The starting design was an antibody Fv that lay across a mostly strand-built surface of a head-tail joining protein from an unclassified Caudoviricetes phage.

Target: MAQEEFYLPGNLTGIATSGQFNGPEEDSEASVIYEHERCVAAWLEYTLENEGVSTTRRIQILPQPRNALSHSILPAGAKYRLIANVGNRGFFRGRIIY

Starting design: VH: QVQLVQSGAEVKKPGSSVKVSCKASGYTLSKYYLHWVRQAPGQGLEWIGWILAGYDLIEYNEKFKGKATITADESTNTAYMELSSLRSEDTAVYYCARNSKKSPLGYWGQGTLVTVSS VL: DIQMTQSPSTLSASVGDRVTITCRSSQSLLYPNGVNYVEWYQQKPGKAPKLLIYKASNLQSGVPARFSGSGSGTEFTLTISSLQPDDFATYYCFQGGTRVATFGQGTKVEVK

Folding the sequences together gives this model.
């Protein structure tokens, strides 16, 4: 299991992004644990190269109706980042376990 | 070899509770997702939830929130699922299962029959 | 939540028949890496489910070659090329890529 911590502070444009990190070496289940204030939406974004074609997918983290946990499959061989729409003086922070 | 060995069958009265165990061997329980699945008599499989004990993470199917409580004891390498306020519709076989490189439910316990009758 | 719908619910067949079971998902299970994260399980009475096919089309170790999986996106098929006596069982499709994991309702394959 690997873990990445992230902290995305709000800003005047409303959009915050993390640095990229390498995902798993093999396809794995992953959990995102997070806290937020003034965060309207958040995603885990990744890009895959397949036979010369680059495809980007976003896994939605927010909004969610019920808890501060998101769960999905992370494909191997991709680079990942967090993206959040965070109002000024807000934040989106947490960790990914994969 | 990965093995999941569950506790034996239980017969319970309505309103009581039951705690099913799932003892893991051949791996460290806290490092993998452990899922619980149920199957009522003559019915299909339903996913209940999972625990990732090393990170204190638990997720439930909304249907089972308030009914099921998933825990683990790392010192005995054993996961547990407690069912509260038992009713006849809770009669089912309950399975634990661990993720593998191939599937989220790659290794299965043998199942535990819980029978709730007056 | 993703719904997984199997057909048929019950299938009567004889030894030697080609058996086809279909599973349809309410949302695409195809990821950008070209992989469909769908599993097929076999279950016999009184036994835990046994993994047959993972990632839509890969045969699990120790599973006879007469089993195969195919499909992409929202429609998936389990095929038994020549049914054997050991294959009378209930079959389930499964997805675990979302917050709530989902099984199909099952297909019972029984003796004609």

Heavy- and light-chain residues carry the prefixes H: and L:, target residues carry none, and numbering is sequential along each chain. All structures and binding effects were computed estimates, and experiments would be needed to confirm them.

H:Y33 rested against M1, E29 and H71 and hydrogen-bonded to S31. In CDR-H2, H:W50 met H71, H:L52 met M1, H:Y55 met M1 and I97, and H:L57 met I33. H:K101 and L:K55 formed salt bridges with E26 and D27, respectively, while CDR-L1 covered a patch that included Y46, L48, R57, I73 and P75.

In step 1, H:Y55F, L:Y31L and L:G34Y were predicted to diminish binding. L:Y31 had lain against R57, I73 and P75, a span that leucine may have been too small to cover. The variant could not be placed reliably, so its contacts were unknown.

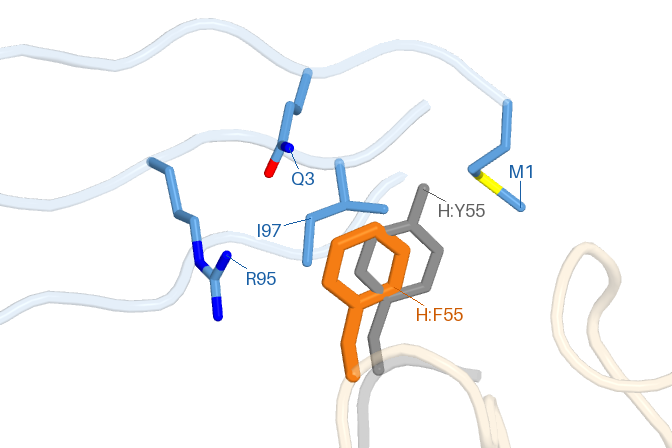
H:Y55F near M1, Q3, R95 and I97, with the old side chain gray, the new one orange and target residues blue. These views use one predicted model apiece and draw its polar contacts as dashes; only those that persist from model to model count as bonds in the text.

Step 2 combined L:L30I, L:Y31N and L:R99M and was disfavored by the calculation. Its binding mode was uncertain. Of the three original residues, only L:Y31 had made substantial contact, and a small polar asparagine would offer less surface to I73 and P75.

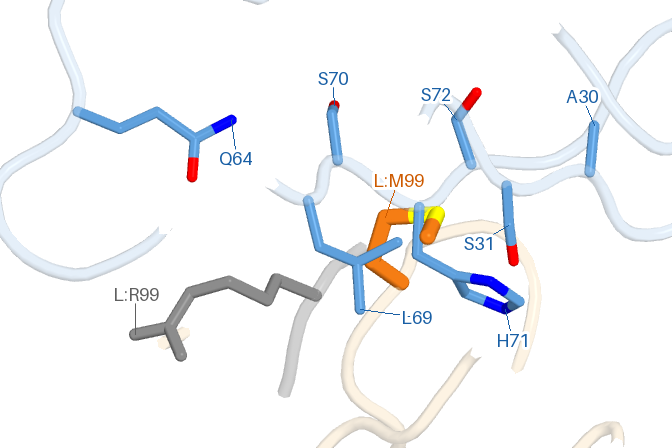
L:R99M near Q64, L69, S70 and H71, with the variant laid onto the earlier design's pose.

With H:I58V, L:Y31V and L:Y37E, step 3 was predicted to bind worse. No dependable pose emerged. L:Y37 had hydrogen-bonded to D27 and leaned on I73; glutamate there would probably put one negative charge beside another.

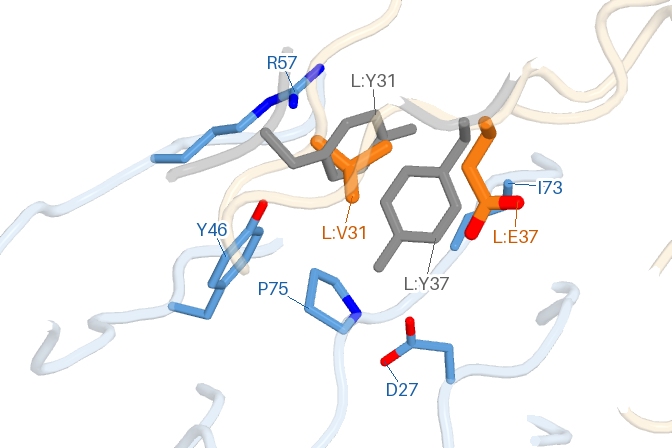
L:Y31V and L:Y37E near D27, R57, I73 and P75, superimposed on the earlier design's pose.

The step 4 variant, H:N99D with H:P104G and L:Y31F, was inferior by the score. Both original heavy-chain residues had touched E29, which aspartate might repel and glycine would leave less covered. The placement was too uncertain to confirm this.

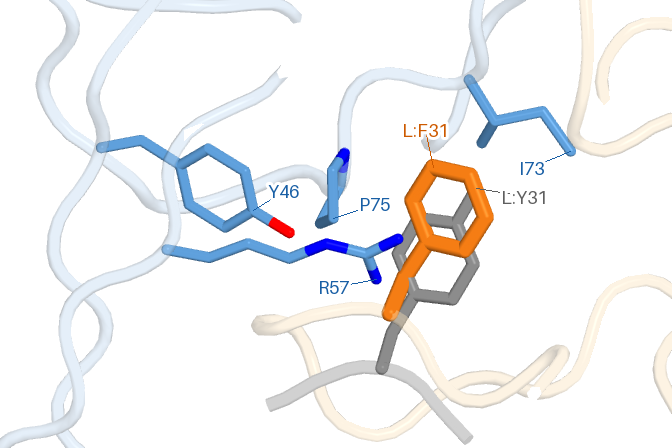
L:Y31F near Y46, R57, I73 and P75, overlaid on the earlier design's pose.

In step 5, H:K31Y, H:L57A and L:G34E made the design less likely to bind, by the model. Alanine removed most of the nonpolar side chain that had met I33, a plausible cost, although the new interface was unresolved.

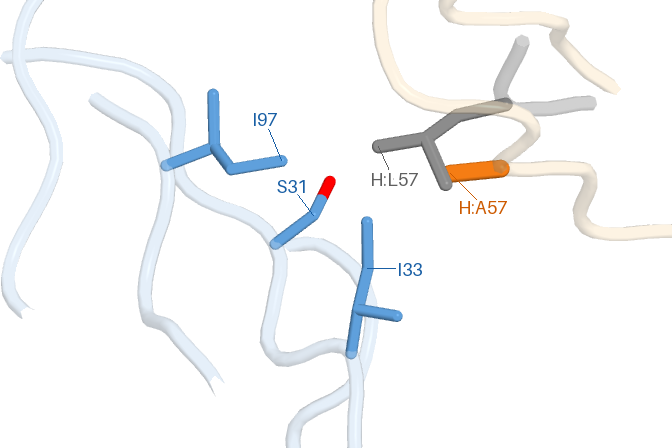
H:L57A near S31, I33 and I97.

Step 6 introduced H:Y55W, H:N99F and L:N33S and was predicted to bind worse. It too lacked a reliable pose. Larger rings may have crowded M1, I97 or E29, and serine shortened the side chain that had reached L48.

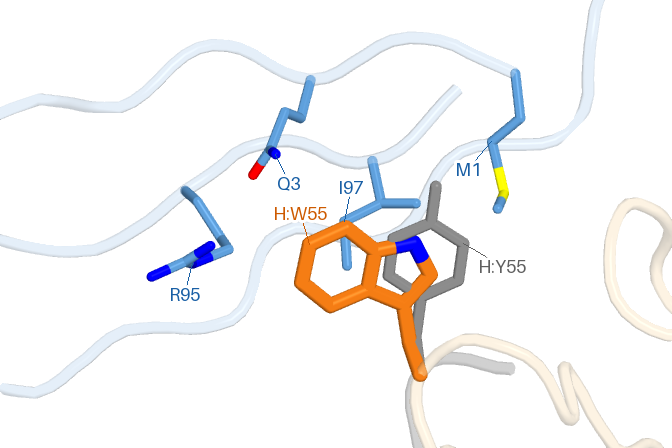
H:Y55W near M1, Q3, R95 and I97.

In step 7, H:K31D, H:S103M and L:P32G were predicted to boost binding greatly. Proline had packed against Y46, L48, T55 and R57, whereas glycine made a backbone hydrogen bond to Y46. Glycine's flexibility and free backbone NH may have let the loop settle better. H:D31 only grazed M1, H:M103 had no consistent partner yet, and the H:K101–E26 and H:P104–E29 contacts disappeared, so the contacts explained the gain only partly. All three mutations entered the working design.

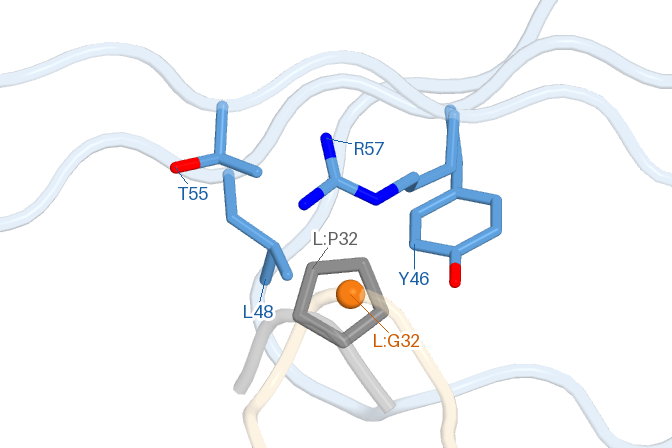
L:P32G near Y46, L48, T55 and R57.

Step 8, comprising H:D31E, L:Y31R and L:N33M, was strongly disfavored by the calculation. The two light-chain residues had flanked the new glycine and both touched P75. Changing them together may have unsettled the loop, but no trustworthy pose was available.

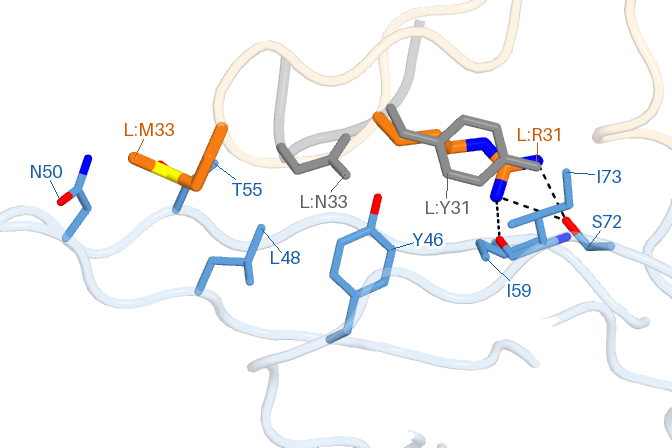
L:Y31R and L:N33M near Y46, L48, I59 and I73.

Step 9 joined H:N99K, L:Y31R and L:R99Q and was predicted to bind better. L:R99 had sat close to the like-charged R66. Neutral glutamine packed against R66 and S70 and hydrogen-bonded to the backbone of L69 and H71, probably relieving repulsion. L:R31 exchanged tyrosine's packing for a hydrogen bond to the I73 backbone, so arginine was acceptable in this combination. H:K99 lay against E29 without asparagine's hydrogen bond, but H:H35 supplied one, and H:K101 touched E26 again. The set was carried forward.

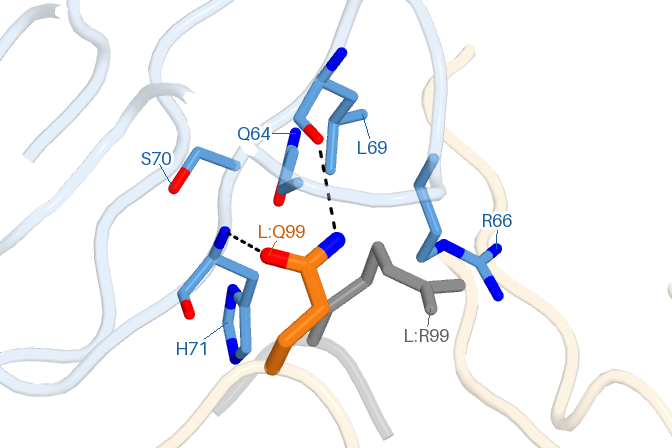
L:R99Q near Q64, R66, L69, S70 and H71.

The step 10 mutations, H:Y33H, H:Y55F and H:L57V, left the design far less likely to bind, by the model. Histidine kept one hydrogen bond to S31 but lost the bond to its backbone and the contact with M1. H:F55 also left M1, shifting toward R95, while H:V57 still reached I33. Poorer coverage of M1 and S31 may have outweighed a new H:K99–E29 salt bridge.

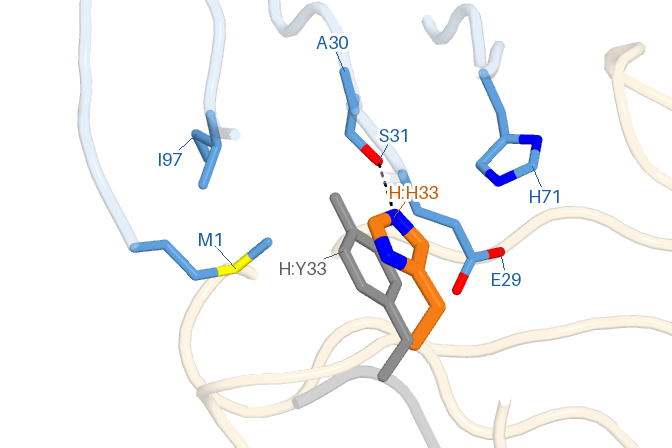
H:Y33H near M1, E29, A30, S31 and H71.

In step 11, H:Y33K, H:L52M and L:T98Y were predicted to diminish binding sharply. The model found no convincing placement. A flexible lysine probably could not replace a ring that had both filled the space among M1, E29 and H71 and bonded to S31.

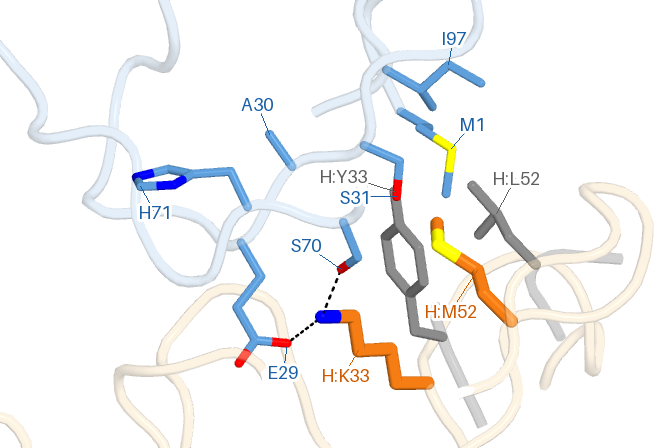
H:Y33K and H:L52M near M1, E29, S31 and H71.

Step 12 brought H:D31E, L:N33M and L:V38L, and predicted binding was essentially unchanged. L:M33 traded P75 for L48, N50, V53 and T55, while the other two positions stayed on or beyond the margin of the interface. Touching more residues brought no evident benefit, and the set was not retained.

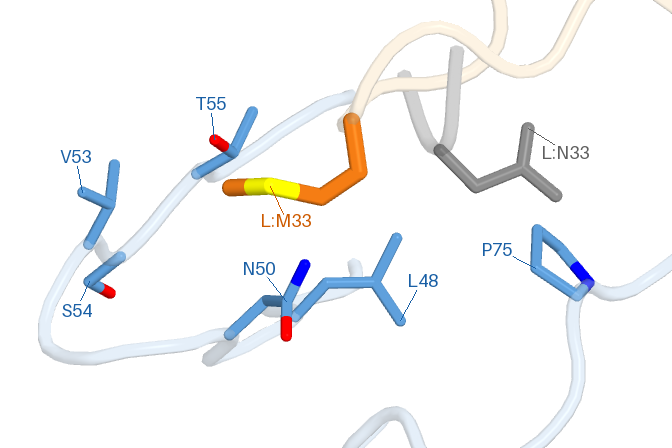
L:N33M near L48, N50, V53, T55 and P75.

H:Y33R, H:L57A and H:E59Q made step 13 far inferior by the score. Arginine, like histidine, missed M1 and the S31 backbone, alanine only brushed I33, and position H:59 remained peripheral. The H:H35–E29 hydrogen bond also vanished. A gained H:K99–E29 salt bridge apparently did not compensate.

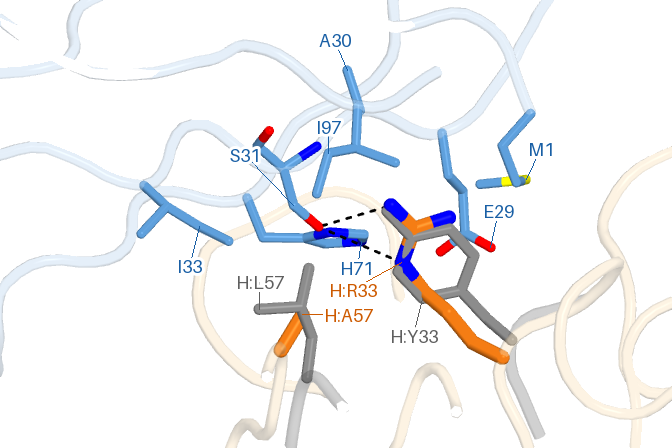
H:Y33R and H:L57A near M1, E29, S31, I33 and H71.

Step 14 paired two reversions, H:M103S and L:Q99R, with L:G32L and was predicted to bind much worse. In the working design, H:M103 by then lay against D27, S28, E29 and I73. Serine would forfeit much of that surface, arginine could restore repulsion with R66, and leucine might hinder the loop's approach to Y46. Without a firm pose, these remained conjectures.

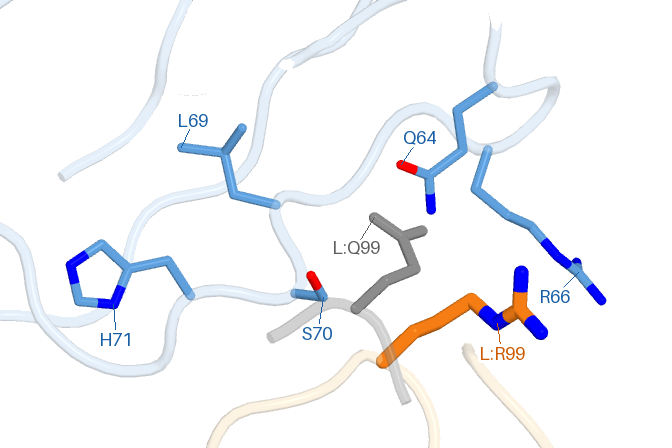
L:Q99R near Q64, R66, L69, S70 and H71.

In step 15, H:I58V, L:G34N and L:G97M were favored by the calculation. Glycine at L:97 had only skimmed S72 and I73, whereas methionine packed against I73 and formed a backbone-to-backbone hydrogen bond with it. L:R31 also gained I59 and P75. Neither H:V58 nor L:N34 engaged the target consistently, making methionine the likeliest contributor, though it was not tested alone. All three joined the working design.

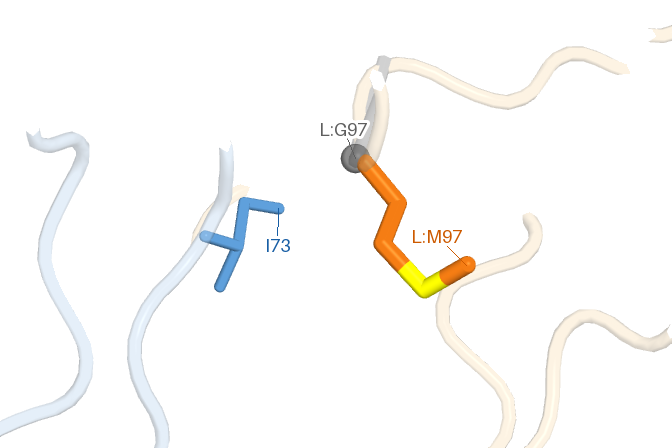
L:G97M beside I73.

Step 16 substituted H:M103L, L:G32K and L:M97L and was far inferior by the score. H:L103 retained the methionine's partners. L:K32 and L:L97 still touched Y46 and I73, respectively, but both backbone hydrogen bonds were gone, as was one from L:Q99 to H71. This suggested that packing could not substitute for close backbone pairing.

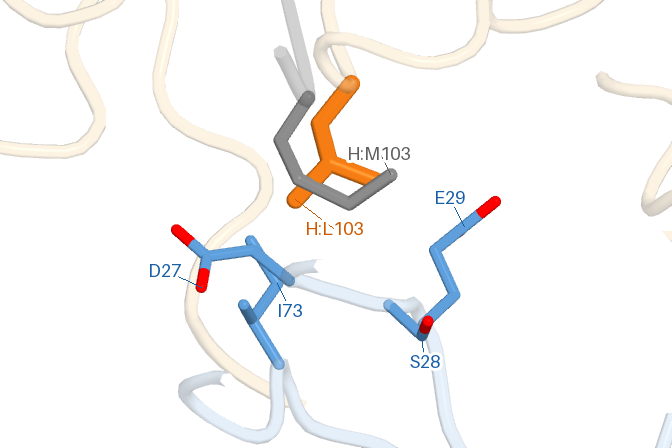
H:M103L near D27, S28, E29 and I73.

With H:Y33R, H:Y55F and L:R31H, step 17 was far less likely to bind, by the model. H:F55 kept M1 and I97, and L:H31 kept the hydrogen bond to I73 while losing I59. H:R33, however, lost M1, H71 and the S31 backbone, and the H:W50–H71 and H:H35–E29 contacts broke. Removing the tyrosine at H:33 again seemed the main cost.

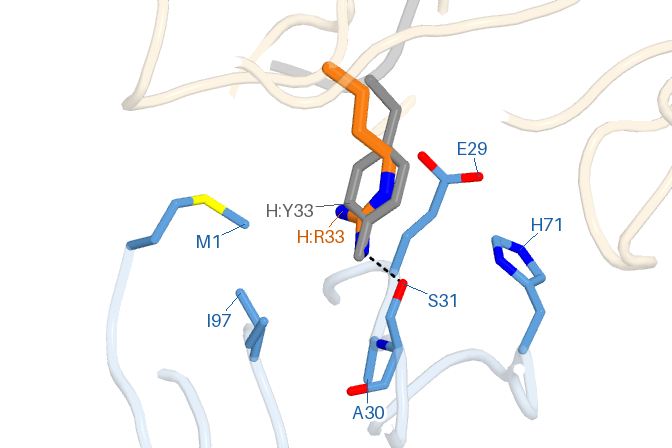
H:Y33R near M1, E29, S31 and H71.

In step 18, H:Y55F, L:G32K and L:N33P were predicted to diminish binding. H:F55 preserved its contacts and added Q3. L:K32 moved from Y46 to L48, P75 and the A76 backbone, L:P33 left P75, and L:R31 took over the bond to Y46. L:M97 lost its packing on I73 and L:Q99 a hydrogen bond to H71, so the rearrangement may have cost more than its new bonds returned.

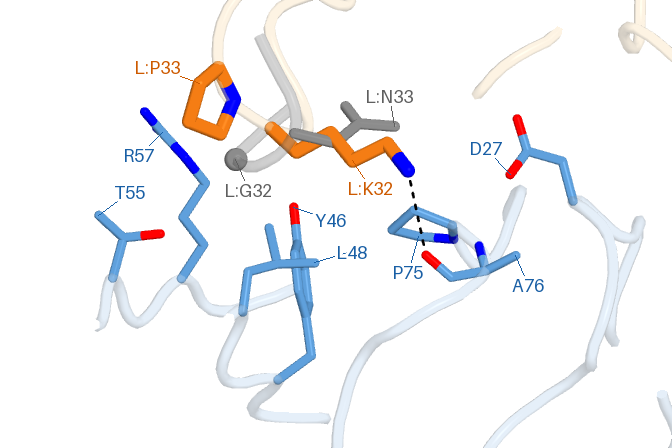
L:G32K and L:N33P near Y46, L48, P75 and A76.

The best design overall was that of step 15, which carried the mutations of steps 7, 9 and 15. It was predicted to bind far better than the starting design, and its interface was modelled with confidence.

Final design: VH: QVQLVQSGAEVKKPGSSVKVSCKASGYTLSDYYLHWVRQAPGQGLEWIGWILAGYDLVEYNEKFKGKATITADESTNTAYMELSSLRSEDTAVYYCARKSKKMPLGYWGQGTLVTVSS VL: DIQMTQSPSTLSASVGDRVTITCRSSQSLLRGNNVNYVEWYQQKPGKAPKLLIYKASNLQSGVPARFSGSGSGTEFTLTISSLQPDDFATYYCFQGMTQVATFGQGTKVEVK

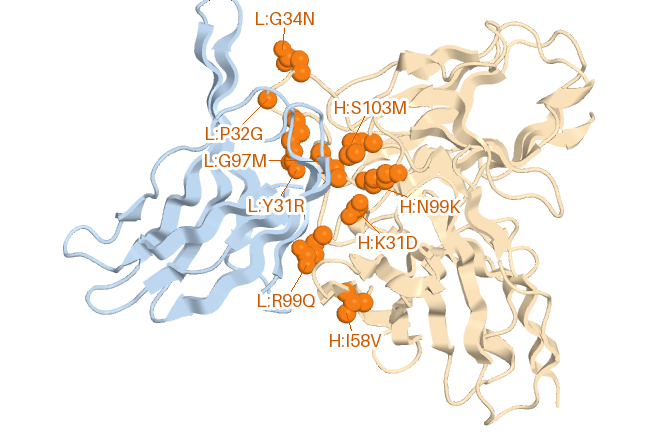
The final complex, with the target pale blue, the binder pale orange and side chains differing from the start as orange spheres.

Because mutations always came in groups, preferences at single positions were inferences. On the heavy chain, the predictions favored tyrosine at H:33, spanning M1, E29 and H71 while bonding to S31; every set that replaced it fared far worse. They also favored retaining H:Y55 against M1 and I97 and H:L57 against I33, with methionine at H:103 covering D27, S28 and I73.

On the light chain, they favored residues that allowed backbone hydrogen bonds: glycine at L:32 beside Y46, arginine at L:31 and methionine at L:97 beside I73, and neutral glutamine at L:99 along L69 to H71. The target's acidic stretch was best matched by lysines and hydrogen-bond donors, with H:K101 at E26, L:K55 and L:Y37 at D27, and H:K99 and H:H35 at E29, while R66 paired with the acidic H:E62 and L:D1. The predictions argued against like charges near D27, E29 or R66, smaller side chains facing I33, and bulk at L:32.